# Design review of a minibinder against the RimM PRC barrel domain

A methionine on a β-strand sits at the heart of this site on the PRC barrel domain of ribosome maturation factor RimM from Clostridioides difficile. All structures and binding outcomes described here are computed predictions, with no measurements behind them.

Target sequence: EGEFFIADMIGMEVLTVDGKYVGILEDVLQYSANDVYVVKGEEDKEFMIPAIKKFVPTIDIDERKMIIDPIKGM

Starting binder, 86 residues: SRRRMLLGLFEFQDRATEAFRAGRVSRKDFNRVKDAYDEEMEKIYYAYFIGLSEEEFAAIYRRFVDKLAEAAAGSRLLRELVEPLR

Co-folded model of the target and the binder:
Amino acid sequence: EGEFFIADMIGMEVLTVDGKYVGILEDVLQYSANDVYVVKGEEDKEFMIPAIKKFVPTIDIDERKMIIDPIKGM
Amino acid sequence: SRRRMLLGLFEFQDRATEAFRAGRVSRKDFNRVKDAYDEEMEKIYYAYFIGLSEEEFAAIYRRFVDKLAEAAAGSRLLRELVEPLR
Repeated sequence: EGEFFIADMIGMEVLTVDGKYVGILEDVLQYSANDVYVVKGEEDKEFMIPAIKKFVPTIDIDERKMIIDPIKGM
Repeated sequence: SRRRMLLGLFEFQDRATEAFRAGRVSRKDFNRVKDAYDEEMEKIYYAYFIGLSEEEFAAIYRRFVDKLAEAAAGSRLLRELVEPLR
């Protein structure tokens, strides 16, 4: 069940809260405390984003978009 | 590399959480490490996005590990989990 849910997430577009394109969700690493989303961005950049609400406020399955917050100014 | 540093931090959180759930670390000792980890993860996560130099990123990573070591001082098990990050 979890494997099917993760497979449905692969390929989602990842944007920041202000709408900047970040990349495509390429993988989900599963750990005890939280998952980690692996996002492939432009120019071979790779982002590893802990799946916690503060960093990932929104996952919209219908629109196939994941919204992340870089927490600038914190 | 940045990838290797981040993967090490994720594994630390994993092992510390497993140790706490298994009853091998007190809630007080675990919470100190968890609080330090959560705070420093915000800083390194932001640094990841603004594209700092390798030297600048490594400095943030080293401070992260120093903060974890300070927080882990009350638990031999947690201190041992921090050592591979150094």

That methionine, Met48, contacts both helix 1 and helix 2 of the binder. Helix 1 also follows the target loop from Tyr31 to Asn34, while helix 2 covers target Phe47, Pro50, Lys54, Phe55 and the stretch from Ile68 to Lys72. Each mutant is made from, and compared with, the best binder so far, called the incumbent.

1. Glu42Phe replaces a helix 2 glutamate that forms a salt bridge with target Lys54 and rests against Phe55. Predicted binding is far weaker than that of the incumbent. The phenylalanine touches target Phe55 and Gly73, but the salt bridge is gone, and helix 1 loses contacts with the loop around target Ser32. Added hydrophobic surface seems a poor substitute for the charge pair.

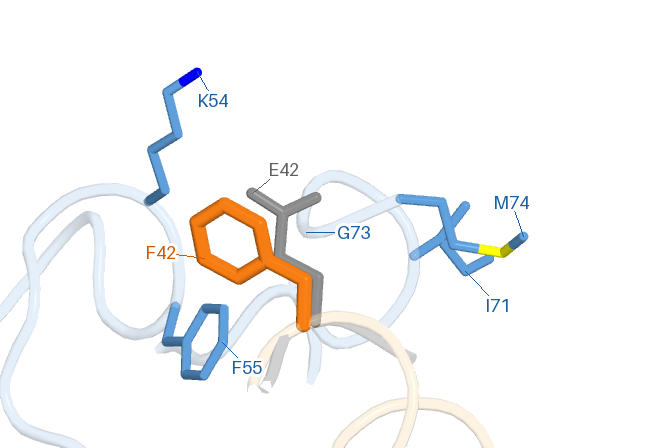
Glu42Phe is shown near target Lys54, Phe55 and Gly73, with the old side chain gray, the new one orange and target residues blue. These views use one predicted model apiece and draw its polar contacts as dashes; only those that persist from model to model count as bonds in the text.

2. Phe10Glu, Thr17His and Tyr48Arg span both helices. On helix 1, Phe10 lies against target Tyr31, Val36 and Met48, and Thr17 against Ala33; on helix 2, Tyr48 covers target Phe47 and Met48 and hydrogen-bonds to the Glu46 backbone. The computed effect on binding is strongly unfavorable. Glu10 gains a hydrogen bond to target Asn34 but leaves Met48, His17 only grazes Ala33, and Arg48 simply bonds to the Met48 backbone. Putting a charge on a hydrophobic patch is a plausible cause, though no mutation is isolated.

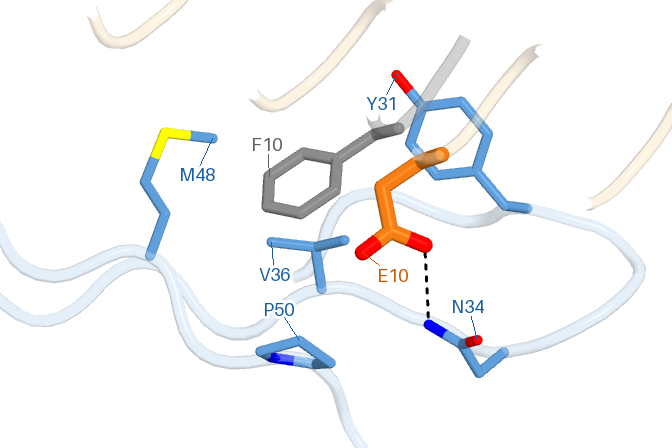
Phe10Glu is shown among target Tyr31, Asn34, Val36 and Met48.

3. Tyr46Arg changes a helix 2 residue that leans on target Lys72. The mutant is predicted to bind neither more nor less strongly than the incumbent, which stays. The arginine hydrogen-bonds to the backbone of target Gly73 and Met74, while binder Tyr45 loses its bond to the target Asp69 backbone. The gains and losses may cancel.

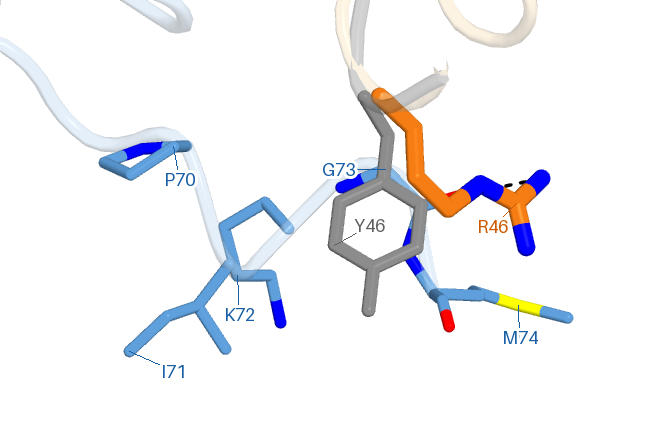
Tyr46Arg is shown beside target Lys72, Gly73 and Met74.

4. Glu18Arg reverses the charge of a helix 1 residue that hydrogen-bonds to target Ser32. The predicted verdict is an improved binder, and Arg18 is carried forward. The arginine bonds to the same serine, so the contacts do not explain the gain. A positive charge may better suit this target, which is acidic overall.

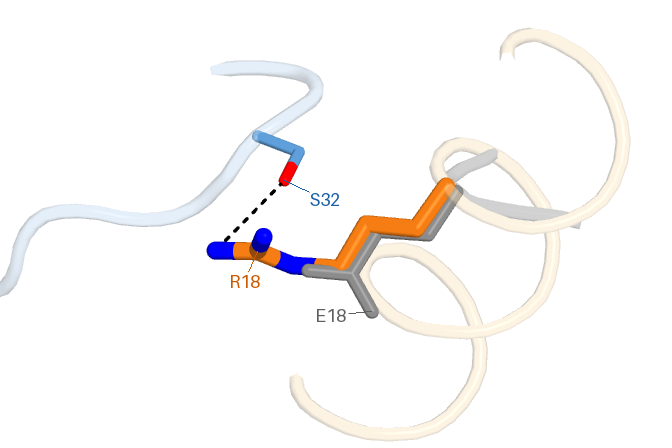
Glu18Arg is shown with target Ser32.

5. Tyr45Met removes a helix 2 ring that contacts target Ile49, Phe55, Asp69, Pro70 and Ile71 and hydrogen-bonds to the Asp69 backbone. Modelled binding is probably weaker than that of the incumbent, so Tyr45 stays. The methionine reaches only target Pro50 and Phe55. A flexible side chain with no hydrogen-bond donor appears less able to hold the Asp69 loop.

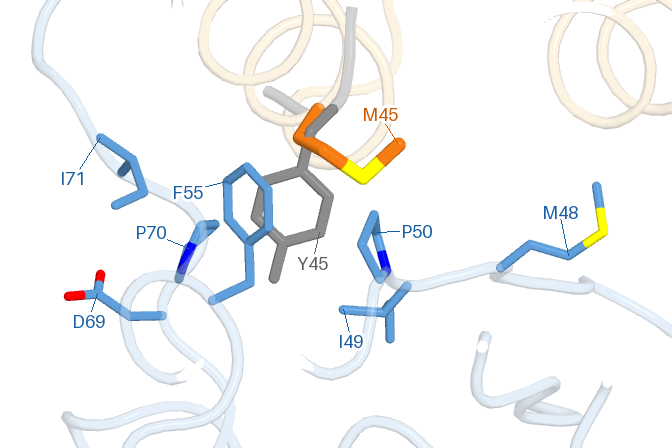
Tyr45Met is shown among target Ile49, Pro50, Phe55 and Asp69 to Ile71.

6. Glu42Tyr and Tyr45Val replace both the partner of target Lys54 and the ring that engages the target's Asp69 loop. The predicted effect is unfavorable, and neither is kept. Tyr42 touches target Lys54, Phe55 and Met74 without a salt bridge, and Val45 meets only Pro50 and Phe55. Either loss could be responsible, as each echoes an earlier single mutant.

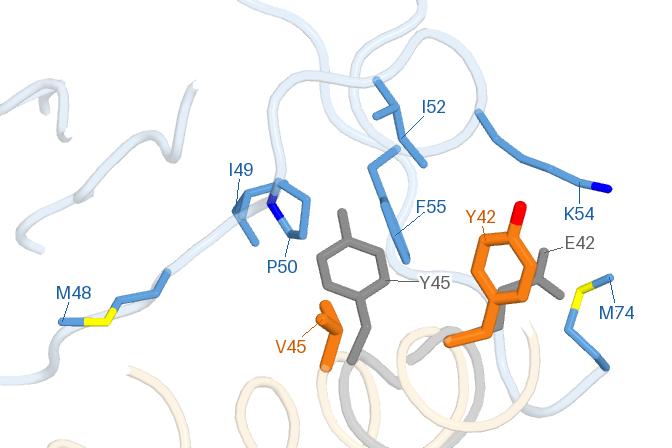
Tyr45Val and Glu42Tyr are shown with target Pro50, Lys54, Phe55 and Met74.

7. Lys28Arg and Ile50Thr alter helix 2 residues that have no lasting contact with the target. The mutant is expected to bind about as well as the incumbent and is not adopted. Neither new side chain settles against the target, which probably explains the indifference.

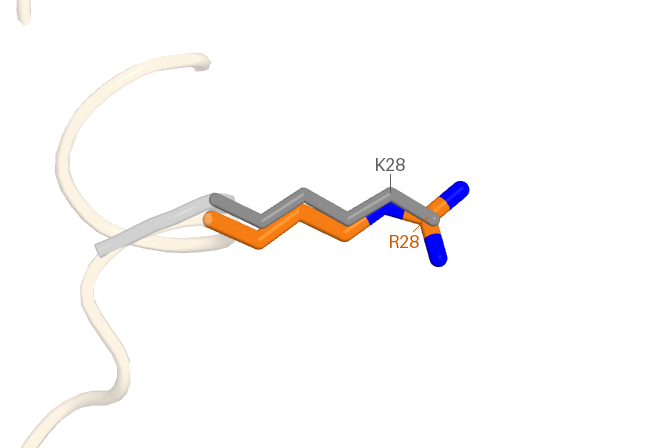
Lys28Arg is shown with no target residue near enough to draw.

8. Tyr46Ala, Ile50Thr and Leu52Val trim the end of helix 2 and the following loop. Of the old residues, only Tyr46 contacts the target, at Lys72. The computed verdict is a better binder, and all three mutations join the incumbent. Ala46 just brushes target Ile71, Thr50 and Val52 make no persistent contact, and binder Tyr45 gains a hydrogen bond to the target Phe55 backbone. That bond also appears in mutant 7 without benefit, so the contacts leave the gain unexplained, and no single mutation earns the credit.

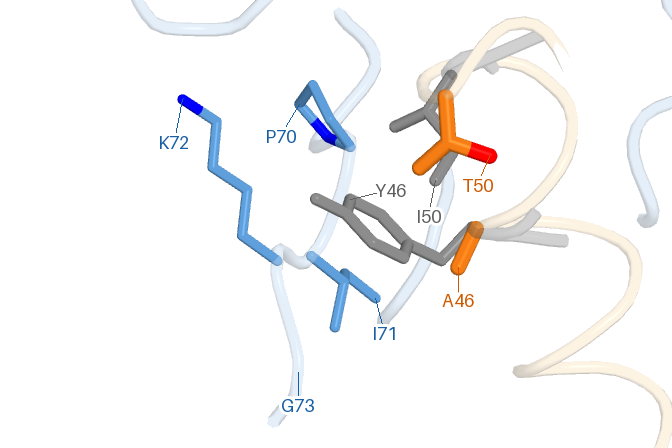
Tyr46Ala and Ile50Thr are shown beside target Pro70 to Gly73.

9. Phe10Tyr adds a hydroxyl to the ring lying against target Tyr31, Val36 and Met48, and Glu42Asp shortens the acid beside target Lys54 and Phe55. Predicted binding is weaker than that of the incumbent. Tyr10 exchanges packing against target Met48 for a hydrogen bond to its backbone and touches Pro50. Asp42 keeps the salt bridge but trades target Phe55 for Ile71. Both conservative changes give up a nonpolar contact, and either may account for the decline.

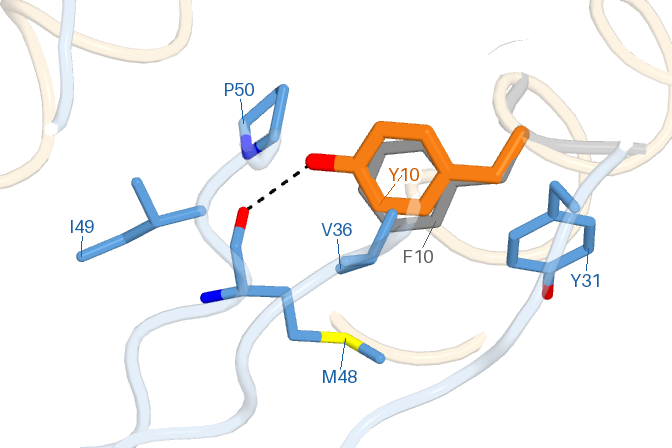
Phe10Tyr is shown among target Tyr31, Val36, Met48 and Pro50.

10. Glu11Leu changes a helix 1 residue that only skims target Tyr31. The computed effect is neutral, and Glu11 stays. Leucine makes equally slight contact, so the position seems too peripheral for a hydrophobic side chain to help.

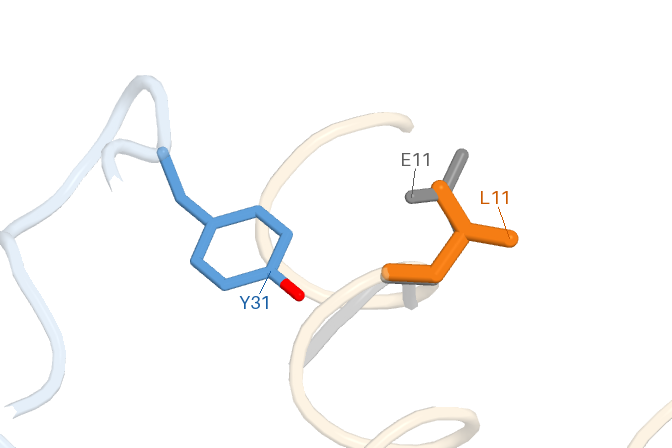
Glu11Leu is shown with target Tyr31.

11. Thr17Phe enlarges a helix 1 residue that now rests on target Ser32 and Ala33. The mutant is predicted to be neither the stronger nor the weaker binder, and it is not kept. The ring meets the same residues, while binder Asp14 gains a hydrogen bond to target Ser32 and binder Arg21 loses one. The extra bulk apparently finds little new surface to cover.

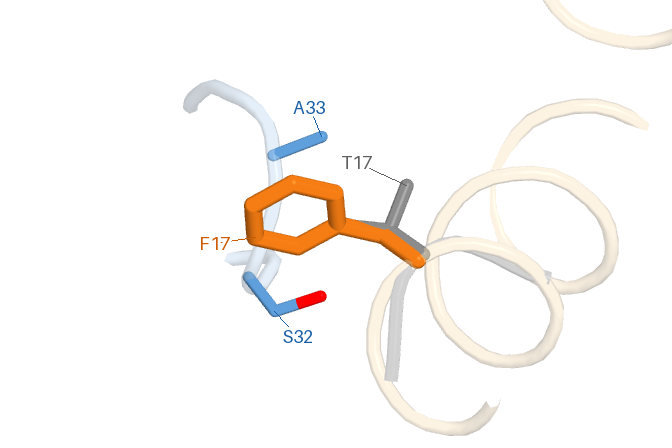
Thr17Phe is shown against target Ser32 and Ala33.

12. Tyr45His and Tyr48Gln replace two helix 2 tyrosines. Tyr45 sits among target Ile49, Phe55 and the Asp69 loop, while Tyr48 covers target Phe47 and Met48 and now bonds to the Met48 backbone. The predicted verdict is an improved binder, which becomes the incumbent. His45 retains most of the tyrosine's packing and the bond to the Asp69 backbone, though not the one to Phe55. Gln48 keeps the Phe47 contact and the backbone bond, and binder Phe49 gains contact with target Phe47 and Ile49. Smaller side chains that preserve key hydrogen bonds may let the helix seat better, but their separate contributions are unknown.

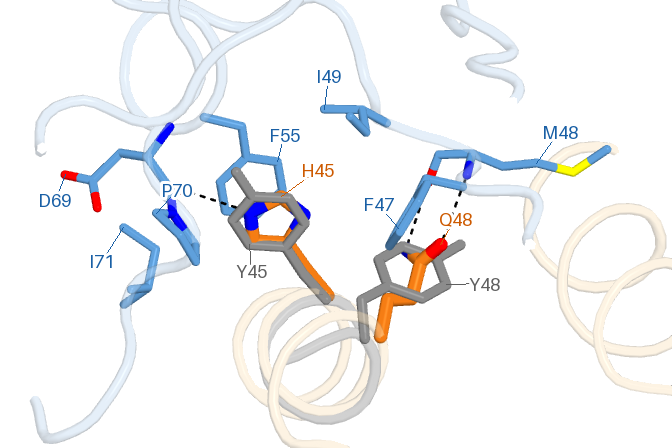
Tyr45His and Tyr48Gln are shown with target Phe47, Met48, Ile49, Phe55 and Asp69.

13. Glu39Asp, Gln48Tyr and Ser53Asp come together. Gln48 engages target Phe47 and the Met48 backbone, whereas Glu39 in helix 2 and Ser53 in the next loop have no stable target partner. Modelled binding is weaker than that of the incumbent. Tyr48 regains packing against target Met48, but binder His45 and Phe49 both lose target Ile49, and Phe49 also loses target Phe47. This fits the idea that a bulky residue 48 hinders its neighbors, although the two aspartates could also contribute.

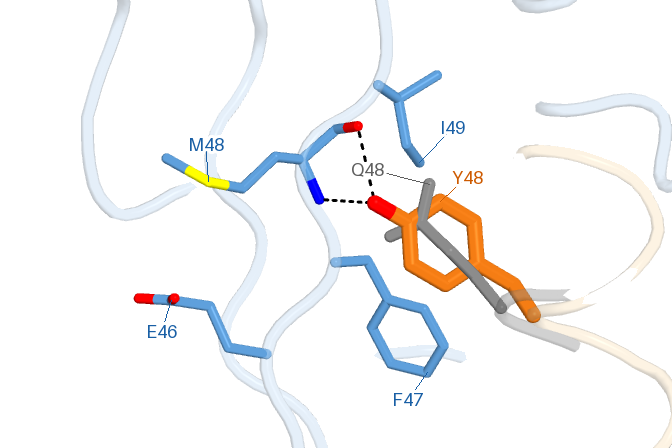
Gln48Tyr is shown along target Glu46 to Ile49.

14. Ile60Thr alters a helix 3 residue that makes no sustained contact with the target. The predicted effect is neutral, and the incumbent stands. Thr60 likewise stays off the interface, which likely explains the result, although binder Phe49 picks up a contact with target Val22.

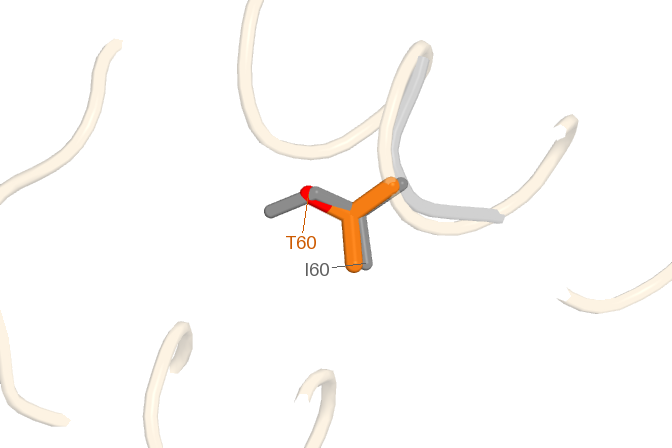
Ile60Thr is shown with no target residue within drawing range.

The best design overall is mutant 12, which is predicted to bind far better than the start and has a confidently modelled interface. It carries Glu18Arg, Tyr45His, Tyr46Ala, Tyr48Gln, Ile50Thr and Leu52Val.

Final sequence: SRRRMLLGLFEFQDRATRAFRAGRVSRKDFNRVKDAYDEEMEKIHAAQFTGVSEEEFAAIYRRFVDKLAEAAAGSRLLRELVEPLR

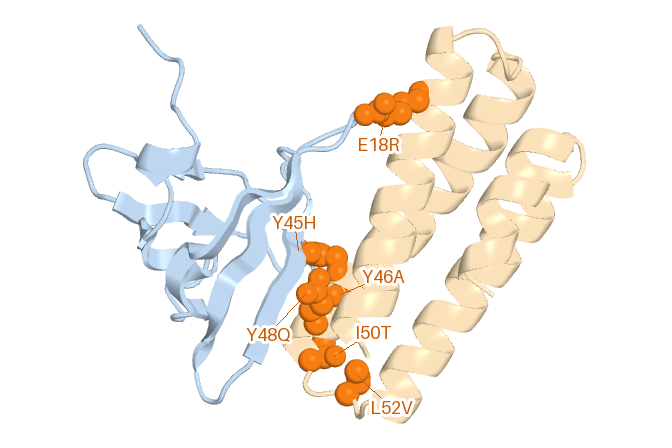
The whole final complex is shown with the target pale blue, the binder pale orange and the side chains that differ from the start as orange spheres.

On helix 1, the predictions favor a nonpolar ring at position 10, against target Tyr31, Val36, Met48 and Pro50, and arginine over glutamate at 18. Binder Asp14, Arg18 and Arg21 hydrogen-bond to target Ser32. Binder Leu6 and Leu7 cover target Met48 and binder Arg3 pairs with target Glu46, though these three positions remain untested.

On helix 2, they favor glutamate at 42, which reaches both target Lys54 and Phe55, and a ring at 45 that can donate a hydrogen bond to the target Asp69 backbone. The best combination pairs His45 with Gln48, leaving binder Phe49 against target Phe47, Ile49, Ile68 and Pro70. Smaller residues at 46, 50 and 52 are favored as a group, while added hydrophobicity at 11 or 17 brings no predicted gain. The predictions argue against an aromatic at 42, probably against an aliphatic residue at 45 and, on the evidence of combined mutations only, against a charge or hydroxyl at 10.